Designing a nanobody against a DUF4351 domain-containing protein

The target, a DUF4351 domain-containing protein from Oceanospirillales: MLAENLQNWAQKERNEGRLEGRNEGRNEGQSLALQKLIQLKFGELPEWAQQQIAQADSEQIDHWISTLLEADTLDTLFRKN

The starting nanobody (VHH): QVQLQESGGGLVQAGGSLRLSCVASGRTVSDLFTVWFRQAPGKERKFVAAILDGYTIYAESVKGRFTISRDNAKNTVHLQMNSLKPEDTAVYYCHSVDEETREWYWGKGTQVTVSS

The predicted pose of the binder on its target:
């Protein structure tokens, strides 16, 4: 079940150039959740982070969501810890 | 201040079901993004499920078995856990973030034990 609000948020961010194209494939919901949570925690979602998320499989995305709350910075979140 | 309190954990046999609750105070759950995590003994905390603006997301290991939902009238987020396996044994935590203030809140956890 997909929530319209998260899809609307993603569409608005794409329309305004803050989010690169639609994620396609098996991880769309998890990728959007991670991206939103990063934006909420760190106040930014830079292109390099979006590119790393776009290349990751579902296990990696679940891991980043799992460790997000303990990460001090975006750099430490994407580092192997 | 926002406070979260988990409940509904316990001991259950494999194949059984439990329903966890995360009750918020100080803020309306409809204004919060809520994420369930779990942590097994000696393991790192793992993502389980999230509800973000009504959008529901699940870790691959629980898809089809767990359902996250929100009850705005009771200011509560639920995690319905069906077809439980011993591998689901963990302390389950709810964490929430207020989209407007960007403050993050967490509960103290509730133990789920699934016996074989």
């Amino acid at each position: 079940m997909l929530a319209e609000n998260l899809q609307n948020w993603a569409q608005k961010e794409r329309n305004e150039g803050r989010l690169e194209g639609r994620n396609e494939g098996r991880n769309e919901g998890q990728s959007l959740a991670l991206q939103k949570l990063i934006q909420l925690k760190f106040g930014e979602l830079p292109e390099w982070a979006q590119q790393q998320i776009a290349q990751a499989d579902s296990e990696q995305i679940d891991h980043w969501i799992s460790t997000l709350l303990e990460a001090d910075t975006l750099d430490t979140l994407f580092r192997k810890n | 201040q926002v406070q979260l309190q988990e409940s509904g954990g316990g001991l259950v046999q494999a194949g059984g079901s439990l329903r966890l609750s995360c009750v918020a105070s100080g803020r309306t759950v409809s204004d919060l993004f809520t994420v369930w995590f779990r942590q097994a003994p000696g393991k790192e905390r793992k993502f389980v499920a999230a509800i973000l603006d009504g959008y529901t997301i699940y870790a691959e290991s629980v898809k089809g078995r767990f359902t996250i939902s929100r009850d705005n009238a009771k200011n509560t987020v639920h995690l319905q856990m069906n077809s439980l396996k011993p591998e689901d044994t963990a302390v389950y935590y709810c964490h929430s973030v207020d989209e407007e203030t960007r403050e993050w809140y967490w509960g103290k956890g509730t133990q789920v034990t699934v016996s074989s």

The site is largely helical. One stretch of the target presents G29, Q30, A33, K36, L37, L40 and K41, mainly to the binder's CDR loops. Another presents D62, I65, S66 and L69, mainly to the binder's framework residues F37 and F47. Numbering runs sequentially along each chain and follows no antibody scheme.

All structures and effects on binding here are a model's predictions, and none has been measured. Each candidate makes one substitution in the working design, the best binder so far, and is compared with it.

1. Binder E99, in CDR3, forms a salt bridge with target K36 and lies against L40. What does the shorter acid of E99D do? Result: The candidate performs about the same in silico, and E99 stays. D99 keeps both the bridge and the L40 contact, so either acid seems able to reach the lysine.

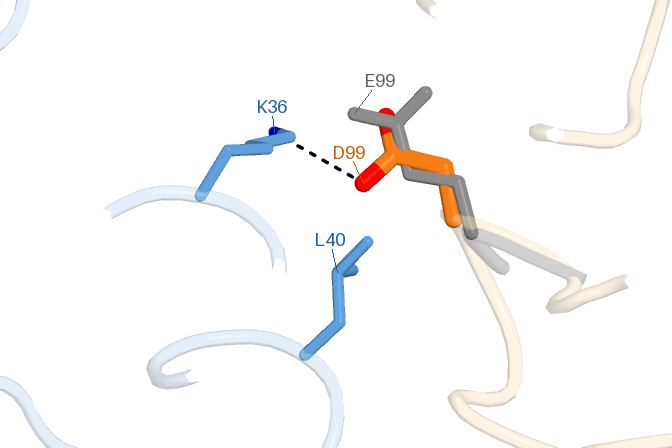
E99D beside target K36 and L40, with the old side chain in gray, the new one in orange and target residues in blue. Here and below, any dashes link polar atoms that lie close in one sampled model; the text goes by what most predictions agree on, which may be fewer bonds.

2. In CDR1, binder F33 rests against target K36 and L40. How does a smaller, more polar ring fare in F33H? Result: It is predicted to stabilize the complex greatly, and H33 enters the working design. Histidine keeps the same neighbors, while binder D53 gains a salt bridge to K36 and binder K63 a hydrogen bond to target Q30. A polar ring may suit the edge of a lysine better, letting nearby polar groups settle into place.

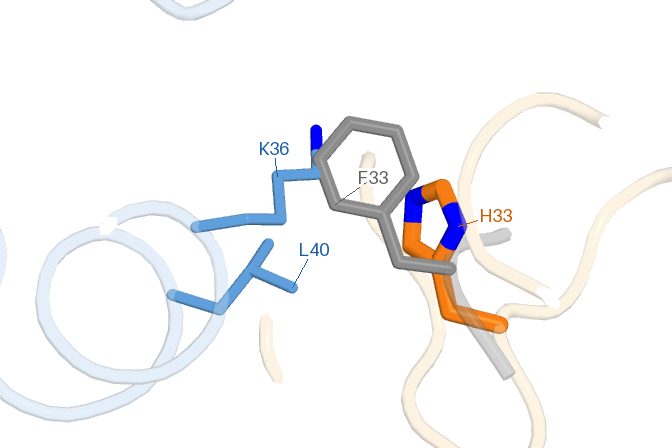
F33H with target K36 and L40.

3. Binder L52, in CDR2, now contacts target A33, K36 and L37. What happens when L52R puts a long, charged side chain there? Result: The candidate underperforms badly in silico and is dropped. The model cannot place it reliably, so its contacts are unknown. Arginine plausibly brings too much bulk to a greasy patch, along with a positive charge close to K36.

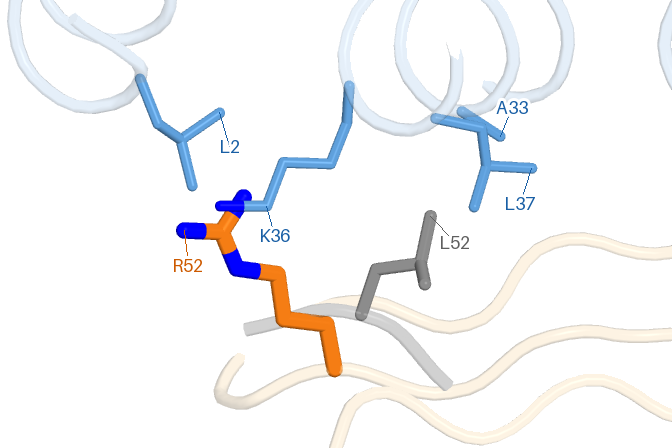
L52R, laid onto the earlier design's pose, with target L2, A33, K36 and L37.

4. Binder I57, also in CDR2, sits against target G29, Q30 and A33. Does it matter if I57L moves the side chain's branch point outward? Result: The substitution is predicted to destabilize the complex, so I57 stays. Leucine keeps Q30 and A33 but leaves G29, and the hydrogen bond from binder K63 to Q30 disappears. Since the two residues are the same size, shape is the likely cause.

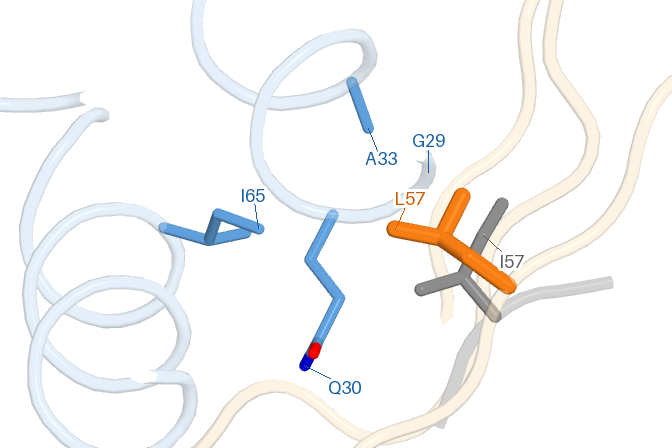
I57L with target G29, Q30, A33 and I65.

5. What if the same isoleucine, against G29, Q30 and A33, is shortened by a carbon in I57V? Result: Valine outperforms it in silico and joins the working design. V57 retains all of those contacts, while binder Y55 gains target L32 and binder L52 lets go of K36. Glycine and alanine leave this helix face shallow, and a compact side chain branched near its backbone probably fits it most closely.

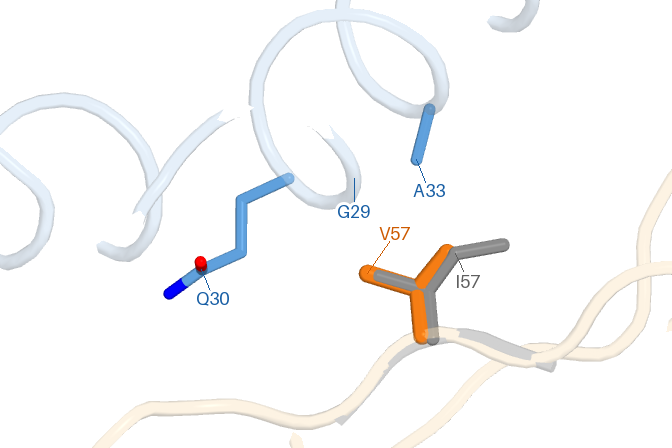
I57V with target G29, Q30 and A33.

6. Binder Y55, in CDR2, now leans on target L32. What comes of exchanging its ring for a small acid in Y55D? Result: The predicted stability hardly moves, and Y55 stays. D55 makes no lasting contact with the target, while binder L52 picks up L37. The tyrosine's contact appears to be dispensable or easily offset.

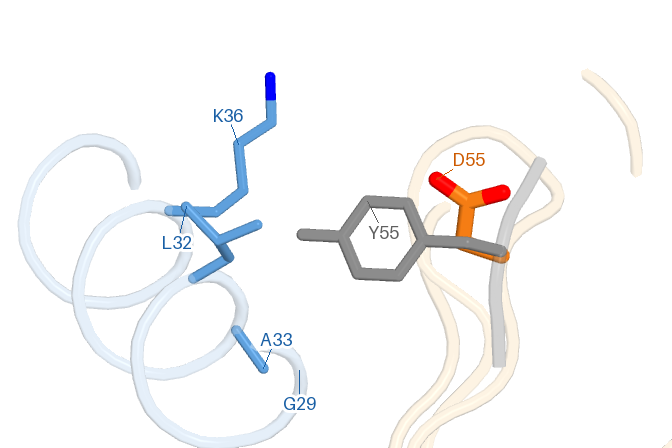
Y55D with target G29, L32, A33 and K36.

7. And if Y55T replaces that ring on L32 with a small, uncharged side chain? Result: This is another tie in silico, leaving the working design unchanged. T55 has no steady partner, and binder L52 adds contacts with target K36 and L37. Together, these two candidates suggest a forgiving position at the rim of the interface.

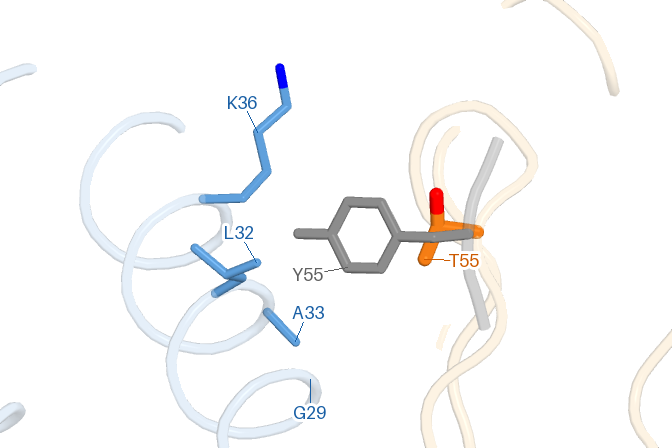
Y55T with target G29, L32, A33 and K36.

8. Binder A59, at the end of CDR2, only grazes target Q30 and D62. How does the backbone constraint of A59P play out? Result: The candidate performs on a par in silico and is not adopted. P59 just brushes D62. Binder F37 leaves target I65, the backbone hydrogen bond between binder E60 and D62 goes, and so does the bond from binder K63 to the backbone of target R26. The contacts do not explain why these losses cost so little.

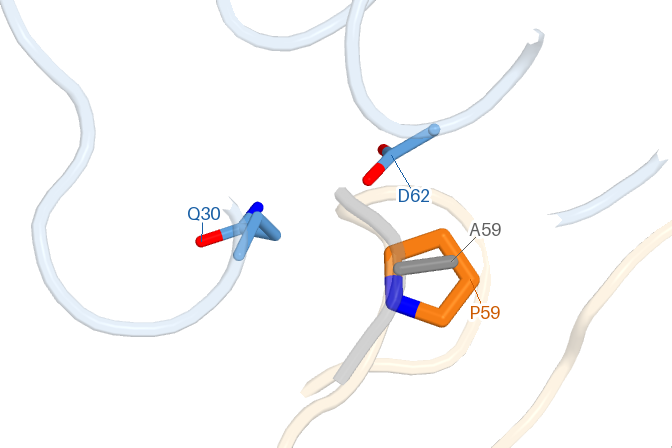
A59P with target Q30 and D62.

9. What does a hydroxyl do at that same light contact with Q30 and D62, in A59S? Result: No real change in stability is predicted, so A59 remains. Serine skims the same residues, and binder K63 again loses its bond to R26. Position 59 probably lies too loosely against the target to matter much.

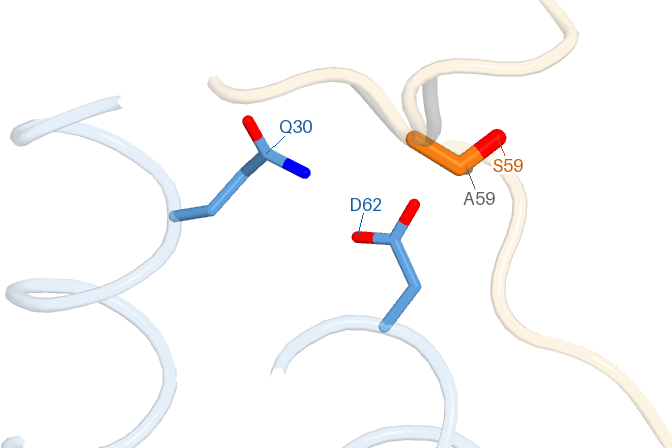
A59S with target Q30 and D62.

10. Binder W104, in CDR3, spans target L37, L40, K41 and L69. What follows when W104Y substitutes another aromatic residue? Result: A large destabilization is predicted, and tryptophan stays. Y104 makes only glancing contact with L40 and K41 and loses L37 and L69. The broad indole seems to link both stretches of the site in a way that a single ring cannot.

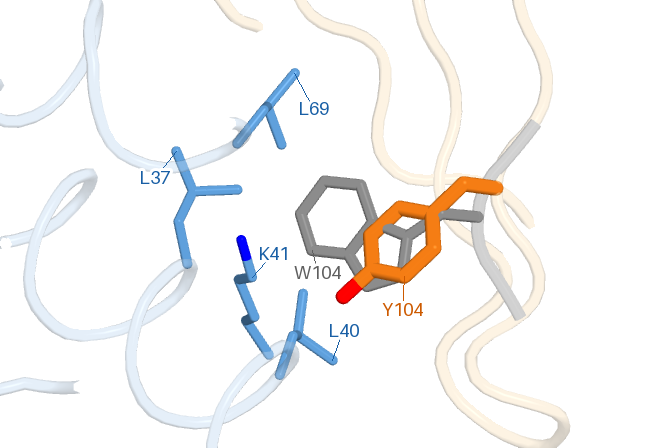
W104Y with target L37, L40, K41 and L69.

11. Binder R102, in CDR3, lies along target L40. How does a large aromatic side chain do there, in R102W? Result: It underperforms in silico and is set aside. W102 contacts G43, in a target loop, instead of L40, and the bond from binder K63 to R26 is lost. Arginine's flexible stem may follow the leucine's surface better than a rigid ring does.

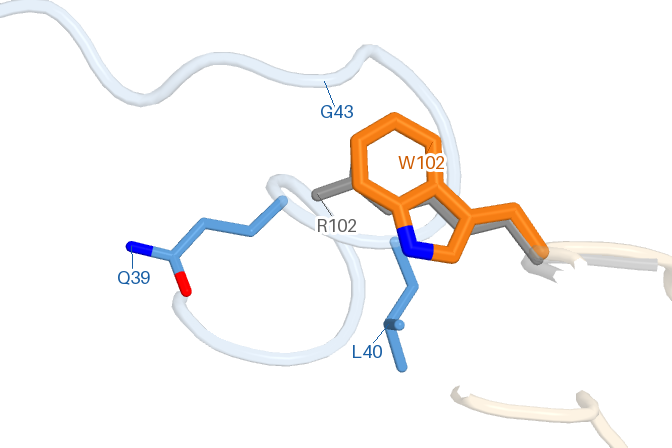
R102W with target Q39, L40 and G43, the old binder laid onto the new pose.

12. Binder V97, in CDR3, also meets target L40. What is the effect of trimming it with V97A? Result: The complex is predicted to be less stable, so V97 is kept. Alanine scarcely reaches L40. Binder R102 gains target G43, but binder W104 loses K41 and binder K63 loses R26. Valine's methyl groups likely fill a space that alanine leaves open.

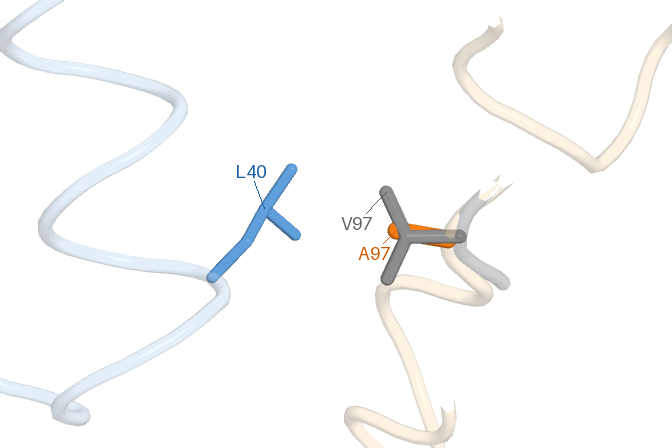
V97A with target L40.

13. Return to binder W104, across target L37, L40, K41 and L69. How does an aliphatic side chain compare, in W104L? Result: The candidate falls far short of the working design in silico and is discarded. L104 retains only a faint contact with L69, and the bond from binder K63 to R26 goes. With tyrosine also faring poorly, the position appears to need tryptophan's size and shape.

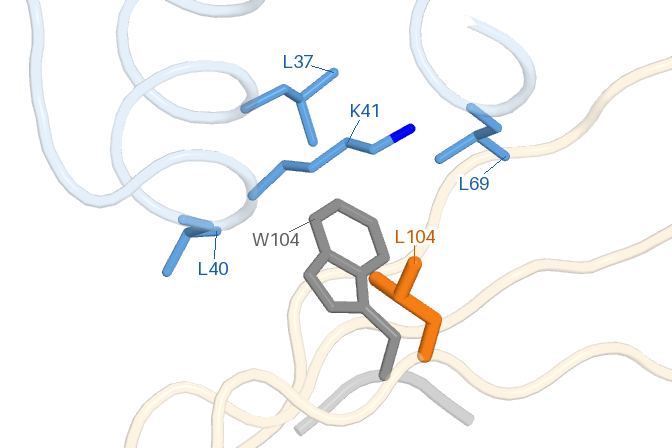
W104L with target L37, L40, K41 and L69.

14. Binder E99 holds its salt bridge to target K36, with L40 close by. What happens when E99L trades charge for a hydrophobic side chain? Result: This is predicted to destabilize the complex severely, and E99 remains. Leucine settles against L40, but the bridge is gone. Since aspartate was tolerated, the negative charge is probably worth more than the added packing.

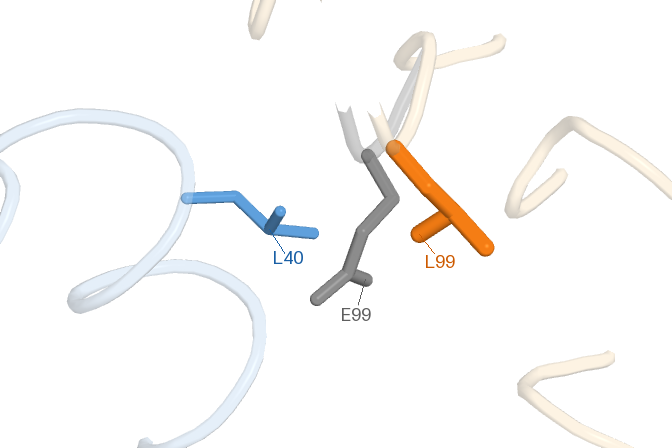
E99L with target L40, the old binder laid onto the new pose.

15. What about enlarging binder V97, against target L40, with V97Y? Result: The candidate underperforms by a wide margin in silico and is dropped. Y97 still meets L40, binder L52 gains K36, and binder E60 gains a hydrogen bond to Q30. However, binder F37 loses target I65 and binder W104 loses K41. The ring may push the surfaces out of register, so valine looks well sized between alanine and tyrosine.

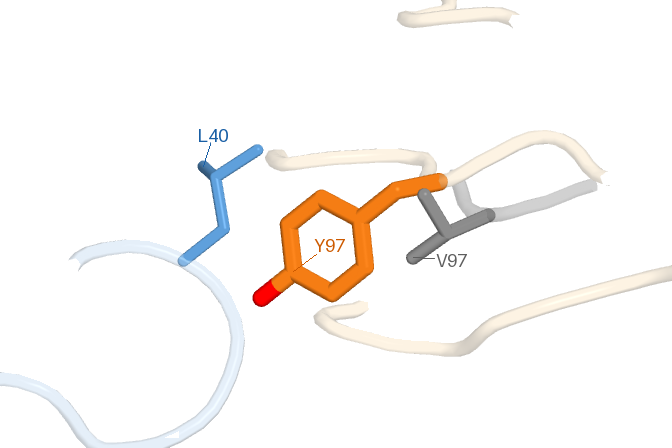
V97Y with target L40.

16. Binder V35, in CDR1, contacts target L37. What does the larger hydrophobic side chain of V35F bring? Result: The model predicts a far less stable complex, so V35 stays. F35 still reaches L37, but binder H33 loses target L40, binder F37 loses S66, and binder F47 loses its packing against D62. The ring probably acts as a wedge, holding its neighbors off the target.

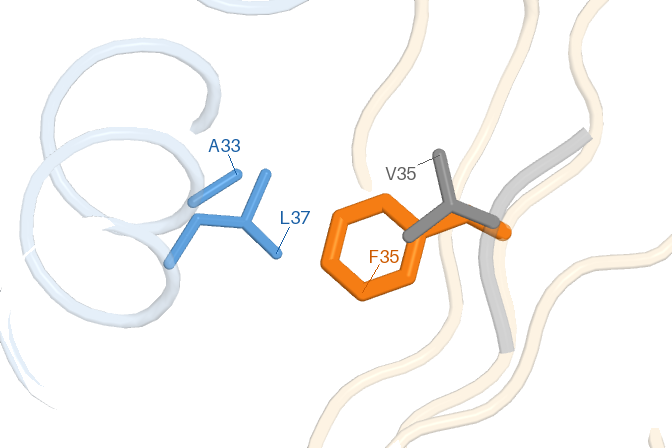
V35F with target A33 and L37.

17. Suppose V35T keeps that valine's shape beside L37 but turns a methyl into a hydroxyl. What then? Result: Threonine also underperforms heavily in silico and is not kept. It makes no steady target contact. Binder W106 gains target L69, but binder W104 loses L37, F37 loses I65 and K63 loses R26. This spot seems to require a side chain that is both small and nonpolar.

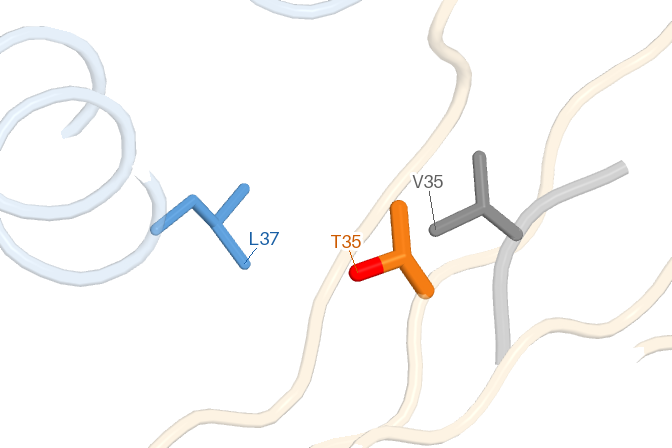
V35T with target L37.

18. Back at binder E99 and its bridge to target K36, how does a small, neutral, polar residue do in E99S? Result: It is predicted to destabilize the complex, though less than leucine, and glutamate stays. S99 forms no bridge and only skims L40. Binder E60 gains a hydrogen bond to target Q30, while binder W104 loses L37 and K63 loses R26. Polarity alone apparently cannot replace the charge.

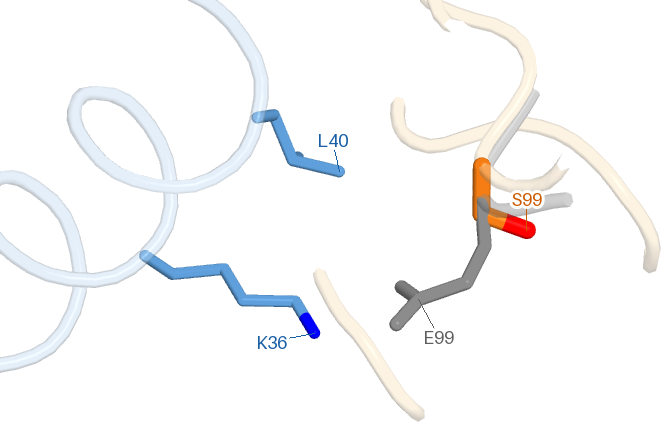
E99S with target K36 and L40.

19. Binder D53, in CDR2, also forms a salt bridge with target K36. What happens when D53N removes its charge? Result: The two designs are about level in silico, and D53 remains. N53 only brushes K36, while binder L52 regains contact with that lysine. This bridge seems less important than the one from E99, which may supply enough countercharge alone.

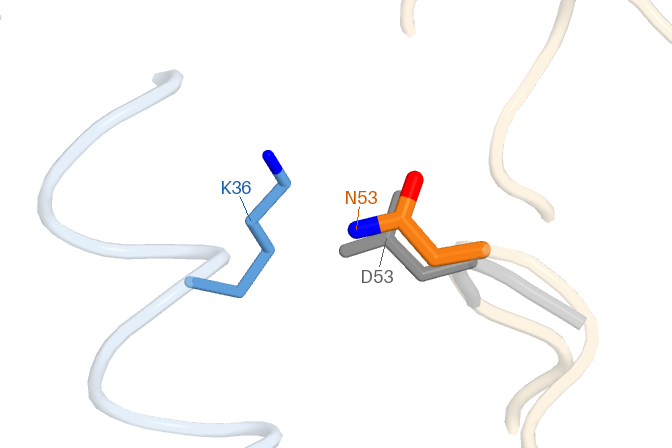
D53N with target K36.

The best design overall carries F33H and I57V: QVQLQESGGGLVQAGGSLRLSCVASGRTVSDLHTVWFRQAPGKERKFVAAILDGYTVYAESVKGRFTISRDNAKNTVHLQMNSLKPEDTAVYYCHSVDEETREWYWGKGTQVTVSS

It far outperforms the starting nanobody in silico, although its modelled interface is only moderately confident.

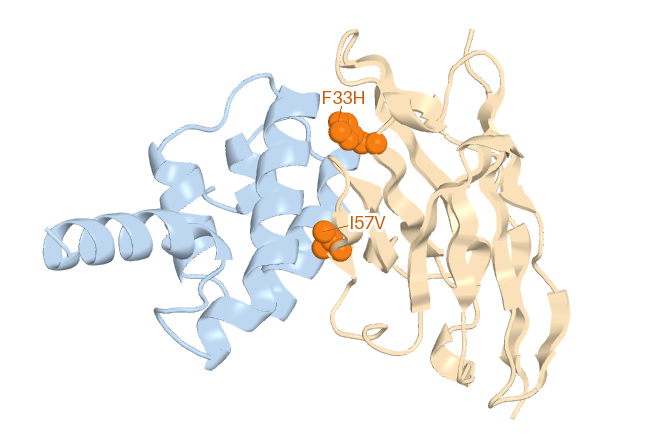
The whole final complex, with the target in pale blue, the binder in pale orange and the side chains that differ from the start as orange spheres.

So what does this target want from a binder? The predictions favor close coverage of its L37, L40 and L69, with a broad tryptophan at binder position 104 and small, nonpolar valines at 35 and 97. Around target K36, they favor an acid at binder 99 and histidine over phenylalanine at 33. The shallow face at target G29, Q30 and A33 is best served by a compact, branched valine at 57. Binder F37 and F47 cover the stretch from target D62 to L69, though neither was varied.

Binder positions 53, 55 and 59 tolerate the substitutions tried. The predictions argue against bulky rings at 35, 97 and 102, a hydroxyl at 35, trimming 97 or 104, arginine at 52, leucine at 57, and losing the negative charge at 99.